# Fitting an antibody to a SUEL-type lectin domain

This site posed a problem of mixed chemistry: leucine and methionine side chains lay among basic and acidic residues, so a binder had to cover nonpolar surface while accommodating charges of both signs. The target was a SUEL-type lectin domain-containing protein from Brassicaceae, possibly a single domain of it, and the binder was an antibody Fv.

Target sequence: MTRISCDKPKYVITKITFAEYGNPTGTCGDFRHGNCSAPATLRLVKKNCLGKPKCVLLVTDEMFGPSHCKGAPMLAVQATCTIA

Starting design: VH: EVQLVQSGAEVKKPGESLRISCKGSGYIFTLAIISWVRQMPGKGLEWMGRIIPADSDTNYSPSFQGHVTLSADKSISTAYLQWSSLKASDTAIYYCARSTVGLPGTLFSWGQGTLVTVSS VL: DIQMTQSPSSLSASVGDRVTITCRASQSIGDDLNWYQQKPGKAPKLLIYAADILKSGVPSRFSGRLSGTDFTLTISSLQPEDFATYYCQQAYSTPYTFGQGTKVEIK

Modelled complex:
């Protein structure tokens, strides 16, 4: 389970700048795509989070579709908040 | 493995009350949304309403508002569909179905259905 | 309420045929459209969600597409096990309404 929230009152999530359900690498601000991923991840993160002050994402194949990873897939998301 | 197991078939008379159940396993019940879907004999699917078990928040289709009640018992991972006074037109198969957080209208897992027959 | 209109109501096709079922929403619903398959005596099962995402385990001959408020389910090469009734359902806003269904019969 991954939480994304804006820290300031009246701010909402307005852009998703990175999303991968698969084997991403790096840290916030420098995420990189891995070699396996669920192709609809960015669209589904946008659907659940854009326009909201916070969102919670279940890190599962049910939520994002299959990642085709050999190991347990992970979720990395980077977002921008602006005033509503 | 996600499972939704419904209570058994019911034969009732008009005016009687009834509560049918839907017990879930293989997922976090308090992060789920449970919908109920009616299928009248030979007819299509009708969304009746849903409950969010974490806070018992309900939403009913206008066609069912005031006729049925949805409830849940978190301690036993069970959702309920209830009538206070059945009508003959309530004869149908009733399904429970589970959504995942983030896709609240998408029915990923379905119970086996409960046949309710209401006749005099 | 958002109405979902399916067409055709029924069809008959041969094994190997390409089958297309359409569903139209009465208003914009984005990609919040699901497809279900129901075989006689069984509960429905989810095939496609968010207009074009195949649920895990669903054969790749099934696909979904959207254009505005028009949605299609395509079976690229019909198999005997695809005899069923298919339902679309909008997941945009409550009540999460279904189309009336399309019965697919195999010759």
């Amino acid at each position: 389970m991954t939480r994304i929230s804006c820290d300031k009152p009246k701010y909402v999530i307005t852009k998703i700048t990175f999303a991968e359900y698969g084997n991403p690498t790096g840290t916030c601000g420098d995420f990189r795509h891995g070699n396996c991923s669920a192709p609809a991840t960015l669209r589904l993160v946008k659907k659940n989070c854009l326009g909201k002050p916070k969102c919670v994402l279940l890190v599962t194949d049910e939520m994002f579709g299959p990642s085709h990873c050999k190991g347990a897939p992970m979720l990395a998301v980077q977002a921008t908040c602006t005033i509503a | 493995e996600v499972q939704l197991v419904q209570s058994g078939a019911e034969v009732k008379k008009p005016g009687e009350s009834l509560r049918i159940s839907c017990k879930g396993s293989g997922y976090i019940f308090t992060l789920a949304i449970i919908s109920w879907v009616r299928q009248m004999p030979g007819k299509g699917l009708e969304w009746m309403g849903r409950i969010i078990p974490a806070d018992s928040d309900t939403n009913y289709s206008p066609s069912f508002q005031g006729h049925v009640t949805l409830s849940a018992d978190k301690s036993i991972s069970t959702a309920y569909l209830q009538w206070s006074s059945l009508k003959a037109s309530d004869t149908a198969i009733y399904y429970c179905a589970r959504s995942t957080v983030g896709l609240p209208g998408t029915l990923f897992s379905w119970g086996q259905g409960t046949l309710v027959t209401v006749s005099s | 309420d958002i109405q979902m209109t399916q067409s055709p109501s029924s069809l008959s096709a041969s094994v190997g045929d390409r089958v297309t079922i359409t569903c139209r929403a009465s208003q914009s619903i984005g990609d919040d459209l699901n497809w279900y398959q129901q075989k006689p005596g069984k509960a429905p099962k989810l095939l496609i969600y968010a207009a074009d995402i195949l649920k895990s385990g669903v054969p790749s001959r099934f696909s979904g597409r959207l254009s505005g408020t028009d949605f299609t389910l395509t079976i690229s090469s019909l198999q005997p096990e695809d005899f069923a009734t298919y339902y679309c359902q909008q997941a945009y806003s409550t009540p999460y309404t279904f189309g009336q269904g399309t019965k697919v019969e195999i010759k």

Numbering is sequential along each chain and follows no antibody convention. All structures and effects on binding were computed, not measured.

In the starting model, light-chain Asp31, Asp32 and Asp52 formed salt bridges to a helical stretch of the target carrying Arg43 and Lys47. The heavy chain's third hypervariable loop, CDR-H3, paired Arg98 with target Glu62 and laid Leu103 against target Met63. Each design was made from the running best and compared with it.

## 1. Heavy-chain Thr100Asp

Heavy-chain Thr100Asp was computed to be strongly unfavorable, and the starting design stayed. This CDR-H3 threonine had only grazed target Leu58 and Glu62. With aspartate, the antibody could not be placed reliably. A plausible reason was that a carboxylate would be repelled by the glutamate and poorly solvated beside the leucine.

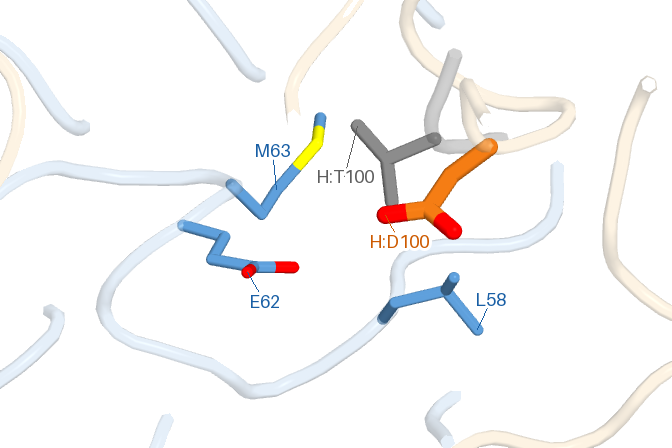
Heavy-chain Thr100Asp, with the old side chain in gray, the new one in orange, and target Leu58, Glu62 and Met63 in blue. In every panel, a dashed line is a polar contact in that particular model; the description keeps to bonds found in a majority of the models.

## 2. Heavy-chain Thr100Leu + light-chain Asp31Glu

Heavy-chain Thr100Leu + light-chain Asp31Glu came out ahead in the prediction and became the running best. Leucine settled against target Leu58, Glu62 and Met63, covering surface that threonine had scarcely reached. In CDR-L1, the glutamate lay along target Arg43 but gave up the aspartate's salt bridges to Arg43 and Lys47. The added nonpolar contact may have helped, although the paired edits left the credit unassigned.

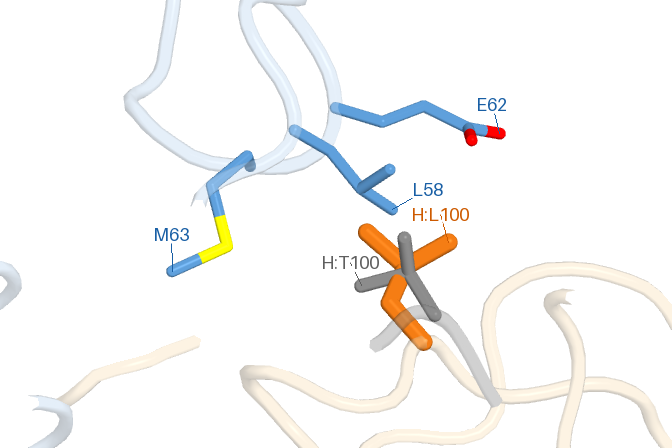
Heavy-chain Thr100Leu beside target Leu58, Glu62 and Met63.

## 3. Heavy-chain Leu103Arg + light-chain Tyr49Glu

Heavy-chain Leu103Arg + light-chain Tyr49Glu was predicted to weaken binding and was dropped. Arginine exchanged leucine's packing against target Met63 for a hydrogen bond to its backbone and contact with Asn48. The framework tyrosine had hydrogen-bonded to the backbone of target Asp61, Glu62 and Gly65, whereas glutamate only brushed Leu44.

The antibody also shifted: light-chain Glu31 gained salt bridges to target Arg43 and Lys47, while heavy-chain Leu100 lost its packing against target Glu62. The new ion pairs apparently did not repay the losses.

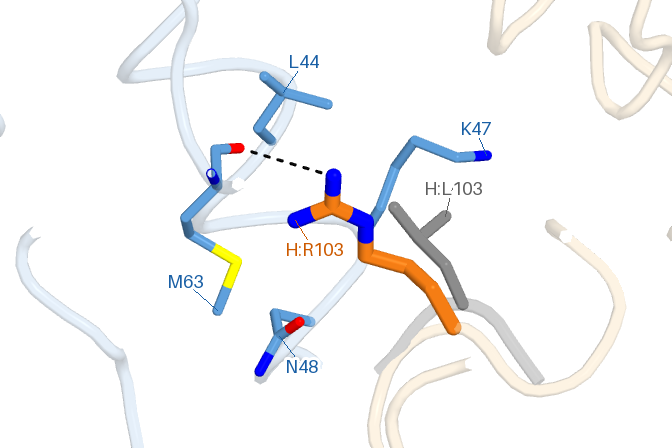
Heavy-chain Leu103Arg near target Leu44, Lys47, Asn48 and Met63, with the old binder superimposed on the new pose.

## 4. Light-chain Ala50Phe

Light-chain Ala50Phe gave a better predicted binder and was carried forward. This CDR-L2 alanine had offered a backbone hydrogen bond to target Arg43, and the ring instead spread across Arg43, Leu44 and Lys47. Arginine and lysine have long hydrocarbon stems, which probably joined the leucine to form a bed for the ring. Heavy-chain Leu103 also gained contact with target Leu44 and Lys47, and light-chain Glu31 formed a salt bridge to target Arg43.

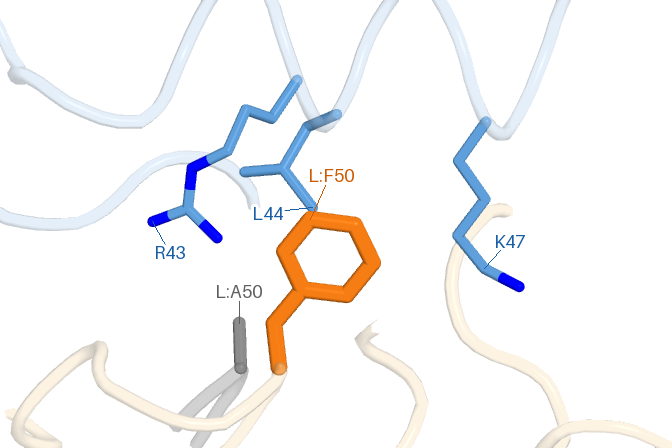
Light-chain Ala50Phe with target Arg43, Leu44 and Lys47.

## 5. Light-chain Phe50Leu

With light-chain Phe50Leu, predicted affinity was much lower, so phenylalanine stayed. Leucine still met target Leu44 and made a backbone hydrogen bond to Arg43, but no longer covered Arg43 and Lys47. Heavy-chain Leu103 also withdrew from target Leu44 and Lys47. Hydrophobicity alone seemed insufficient here without the reach and flat face of the ring.

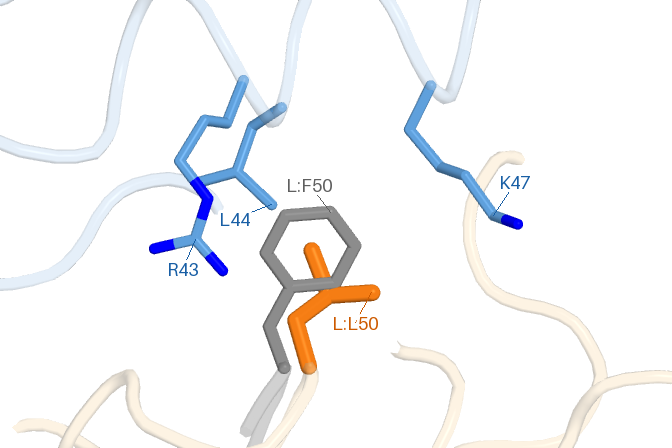
Light-chain Phe50Leu with target Arg43, Leu44 and Lys47.

## 6. Heavy-chain Val101Phe + Phe108Gln

Heavy-chain Val101Phe + Phe108Gln left predicted binding about the same and was not kept. Position 101 only skimmed target Leu58 with either side chain. Glutamine preserved the old ring's contact with target Glu62 and added a hydrogen bond to its backbone. Heavy-chain Leu103 again lost its packing against target Leu44 and Lys47, suggesting that those contacts were dispensable or compensated.

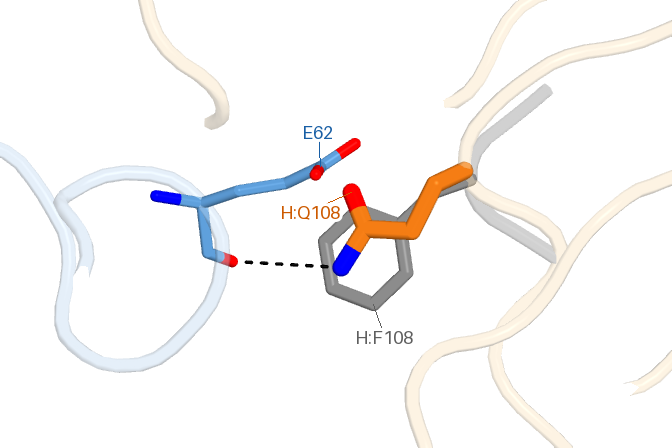
Heavy-chain Phe108Gln beside target Glu62.

## 7. Heavy-chain Phe108Gly + light-chain Tyr49Trp

Heavy-chain Phe108Gly + light-chain Tyr49Trp came out far behind in the prediction and was discarded. No dependable arrangement of the complex emerged. Glycine removed the side chain that had rested against target Glu62, while tryptophan removed tyrosine's hydroxyl and added bulk near the backbone of target Glu62 and Gly65. A cavity, crowding or both could have been responsible.

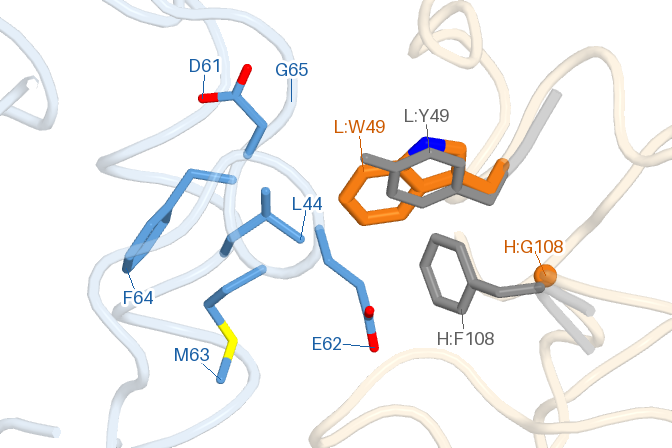
Light-chain Tyr49Trp + heavy-chain Phe108Gly with target Leu44 and Asp61 through Gly65.

## 8. Heavy-chain Leu100Glu + Gly102Leu + Ser109Asp + light-chain Tyr49Arg

Heavy-chain Leu100Glu + Gly102Leu + Ser109Asp + light-chain Tyr49Arg made a far poorer predicted binder, and none of the edits was retained. The model was too uncertain to supply new contacts. Heavy-chain Leu100 and Ser109 had both been near target Glu62, so acids there may have been repelled, as suspected in design 1. The other edits, which enlarged a glycine and replaced a hydrogen-bonding tyrosine, could also have contributed.

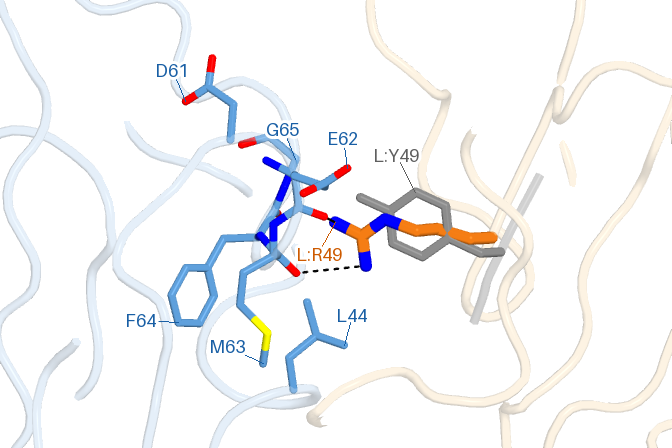
Light-chain Tyr49Arg with target Leu44 and Asp61 through Gly65.

## 9. Heavy-chain Gly102Pro + light-chain Phe50Ala

Heavy-chain Gly102Pro + light-chain Phe50Ala was computed to be highly unfavorable and was set aside. Proline contacted target Asn48 and Met63 in place of glycine's backbone hydrogen bond to Asn48. Alanine recovered its backbone bond to target Arg43 but surrendered the ring's broad contact. Undoing design 4 probably explained part of the loss, and proline's rigid backbone may have added to it.

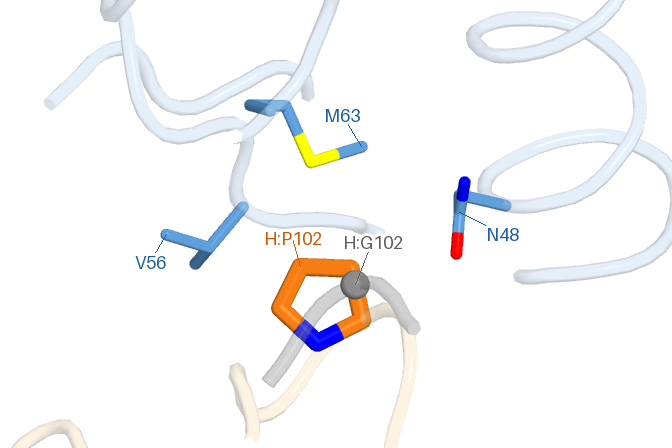
Heavy-chain Gly102Pro near target Asn48, Val56 and Met63.

## 10. Light-chain Ile53Val

Light-chain Ile53Val was essentially neutral in the prediction, so the running best stood. In CDR-L2, isoleucine had nestled against target Ala40 and Leu44. Valine, one carbon smaller, made only glancing contact with target Ala40, Arg43, Phe64 and Gly65. Close packing at this position appeared to contribute little.

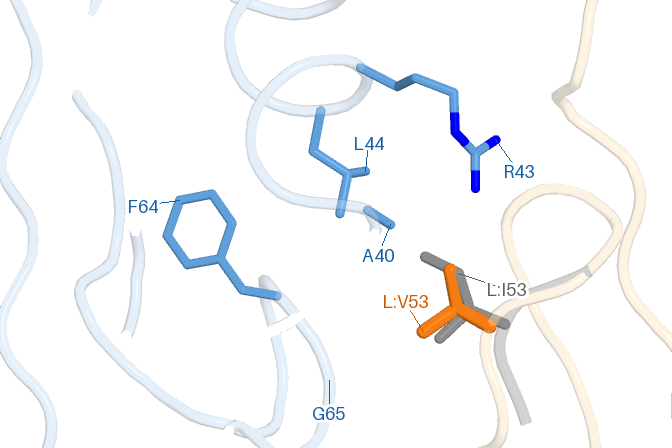
Light-chain Ile53Val among target Ala40, Arg43, Leu44, Phe64 and Gly65.

## 11. Heavy-chain Leu100Ile + light-chain Phe50Leu + Asp52Glu + Ile53Val

Predicted affinity was far lower for heavy-chain Leu100Ile + light-chain Phe50Leu + Asp52Glu + Ile53Val, which was rejected. Though each edit looked conservative, together they gave no trustworthy binding geometry. Phe50Leu was the leading suspect, having been costly alone, whereas Ile53Val had been neutral. Any effect of moving the branch at heavy-chain position 100, or lengthening the acid paired with target Arg43, could not be separated.

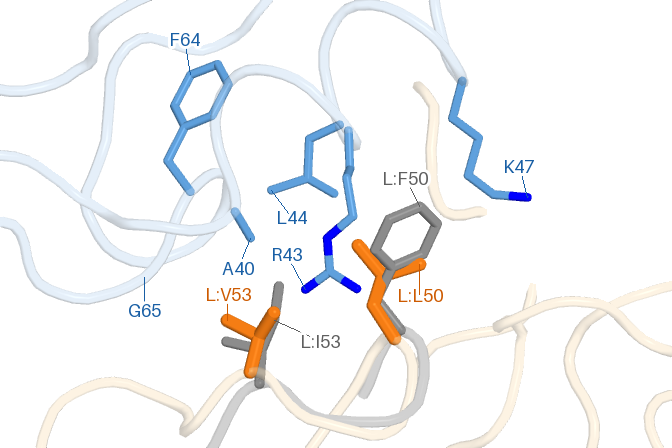
Light-chain Phe50Leu + Ile53Val with target Ala40, Arg43, Leu44, Lys47, Phe64 and Gly65.

## 12. Heavy-chain Gly102Phe

Heavy-chain Gly102Phe was predicted to weaken binding sharply and was not adopted. The ring reached target Val56, Leu58 and Met63, but the backbone hydrogen bond to Asn48 disappeared. Heavy-chain Leu100 also lost its hold on target Met63, as did heavy-chain Leu103 on target Leu44 and Lys47. So large a side chain probably won its contacts by displacing the rest of the loop.

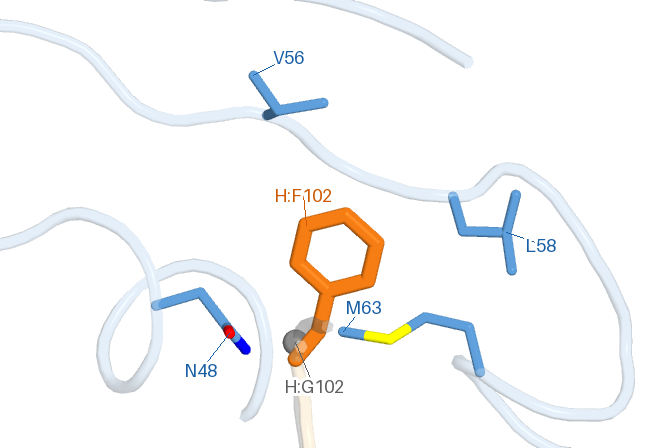
Heavy-chain Gly102Phe near target Asn48, Val56, Leu58 and Met63.

## 13. Heavy-chain Leu100Thr

Heavy-chain Leu100Thr came out about level in the prediction, and leucine remained. The restored threonine only brushed target Leu58 and Glu62 and no longer reached Met63, while light-chain Tyr49 regained a hydrogen bond to the backbone of target Asp61. Leucine's extra packing thus seemed unnecessary in this background, a caution against crediting it for design 2.

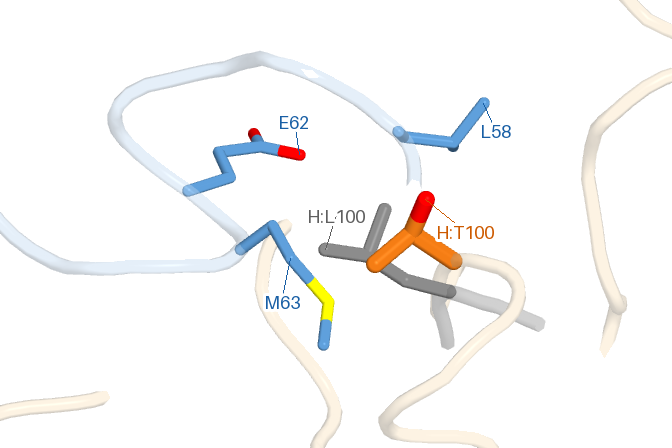
Heavy-chain Leu100Thr beside target Leu58, Glu62 and Met63.

## 14. Light-chain Ala91Ser

Predicted affinity hardly moved with light-chain Ala91Ser, which was not kept. This CDR-L3 alanine had been marginally in touch with target Lys47, and serine made no persistent target contact. The position seemed too peripheral for an added hydroxyl to matter.

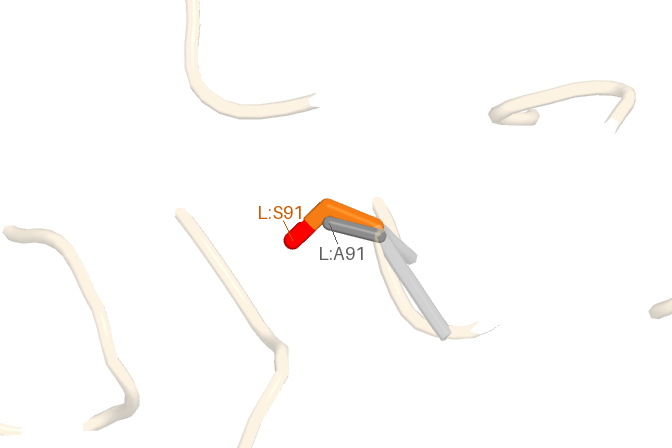
Light-chain Ala91Ser, with no target residue close enough to be drawn.

## 15. Heavy-chain Gly102Thr + Phe108Gln + light-chain Tyr49Phe + Ile53Val

Heavy-chain Gly102Thr + Phe108Gln + light-chain Tyr49Phe + Ile53Val was predicted to strengthen binding and became the running best. Threonine traded glycine's backbone bond to target Asn48 for packing against Leu58 and Met63. Light-chain Phe49 likewise gave up tyrosine's bonds to the target backbone and leaned on Met63. Glutamine again hydrogen-bonded to the backbone of target Glu62, and valine again sat loosely.

Ile53Val had been neutral alone, and Phe108Gln had been part of a neutral pair. That pointed toward fuller enclosure of target Met63 as the gain, although no design isolated Gly102Thr or Tyr49Phe.

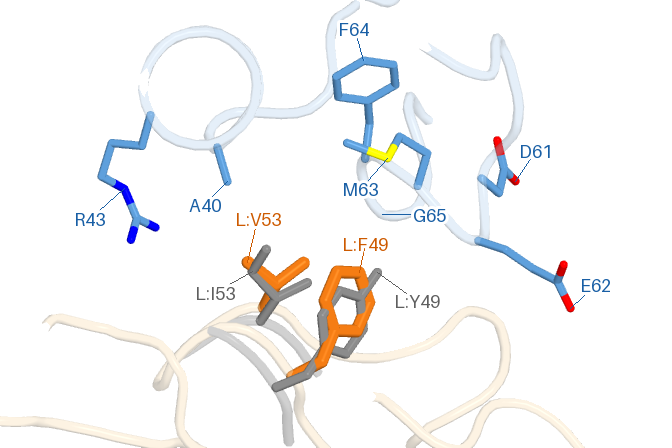
Light-chain Tyr49Phe + Ile53Val with target Ala40, Arg43 and Asp61 through Gly65.

## 16. Heavy-chain Leu100Tyr + Leu103Lys

Heavy-chain Leu100Tyr + Leu103Lys gave a comparable predicted binder and did not replace the running best. Tyrosine kept contact with target Leu58 and Glu62, but neither new residue packed against Met63 as the leucines had. Lysine instead hydrogen-bonded to the backbone of target Glu62 and Met63, and heavy-chain Leu31 gained contact with target Leu58. These gains and losses may have roughly cancelled.

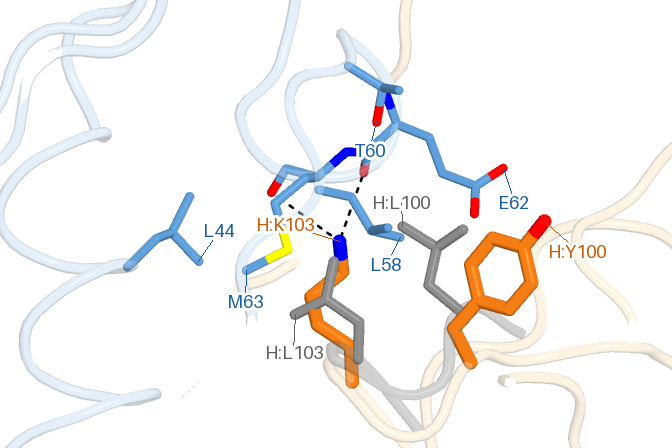
Heavy-chain Leu100Tyr + Leu103Lys with target Leu44, Leu58, Thr60, Glu62 and Met63.

## 17. Light-chain Lys55Leu

Light-chain Lys55Leu came out behind in the prediction, so lysine stayed. This CDR-L2 residue had only just reached target Glu62, and leucine found no lasting contact. So faint a contact did not explain the loss, though longer-range attraction between lysine and glutamate might have mattered.

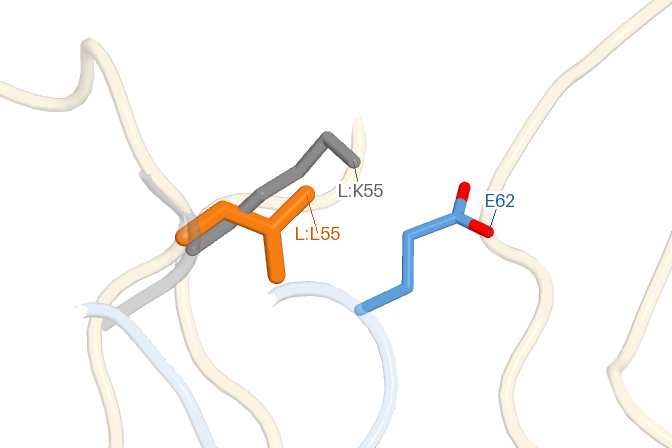
Light-chain Lys55Leu near target Glu62.

## The final design and what the target wants

Design 15 was the overall best, a far better predicted binder than the start, with a confidently modelled interface. It carried heavy-chain Thr100Leu + Gly102Thr + Phe108Gln and light-chain Asp31Glu + Tyr49Phe + Ala50Phe + Ile53Val.

Final design: VH: EVQLVQSGAEVKKPGESLRISCKGSGYIFTLAIISWVRQMPGKGLEWMGRIIPADSDTNYSPSFQGHVTLSADKSISTAYLQWSSLKASDTAIYYCARSLVTLPGTLQSWGQGTLVTVSS VL: DIQMTQSPSSLSASVGDRVTITCRASQSIGEDLNWYQQKPGKAPKLLIFFADVLKSGVPSRFSGRLSGTDFTLTISSLQPEDFATYYCQQAYSTPYTFGQGTKVEIK

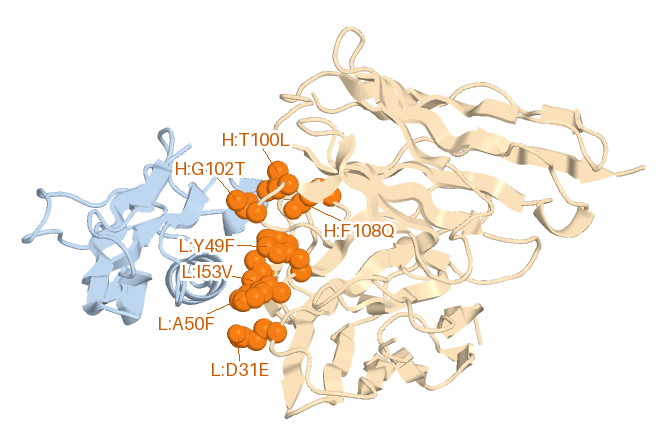
The whole final complex, with the target in pale blue, the binder in pale orange and side chains that differ from the start as orange spheres.

The predictions most clearly favored phenylalanine at light-chain position 50, lying across target Arg43, Leu44 and Lys47. Around it, light-chain acids at 31, 32 and 52 paired with the target's positive charges. The best model surrounded target Met63 with light-chain Phe49 and heavy-chain Leu100, Leu103 and a compact Thr102, although tyrosine at 100 together with lysine at 103 was tolerated. It met target Glu62 with a salt bridge from heavy-chain Arg98 and a hydrogen bond from heavy-chain Gln108, and lysine was preferred to leucine nearby at light-chain position 55.

Small changes at light-chain positions 53 and 91 made little computed difference. The predictions argued against an acid at heavy-chain position 100, a bulky ring at heavy-chain position 102, and a smaller aliphatic side chain in place of light-chain Phe50. With less certainty, since those edits came in groups, they also disfavored glycine at heavy-chain position 108 and a charged residue or tryptophan at light-chain position 49.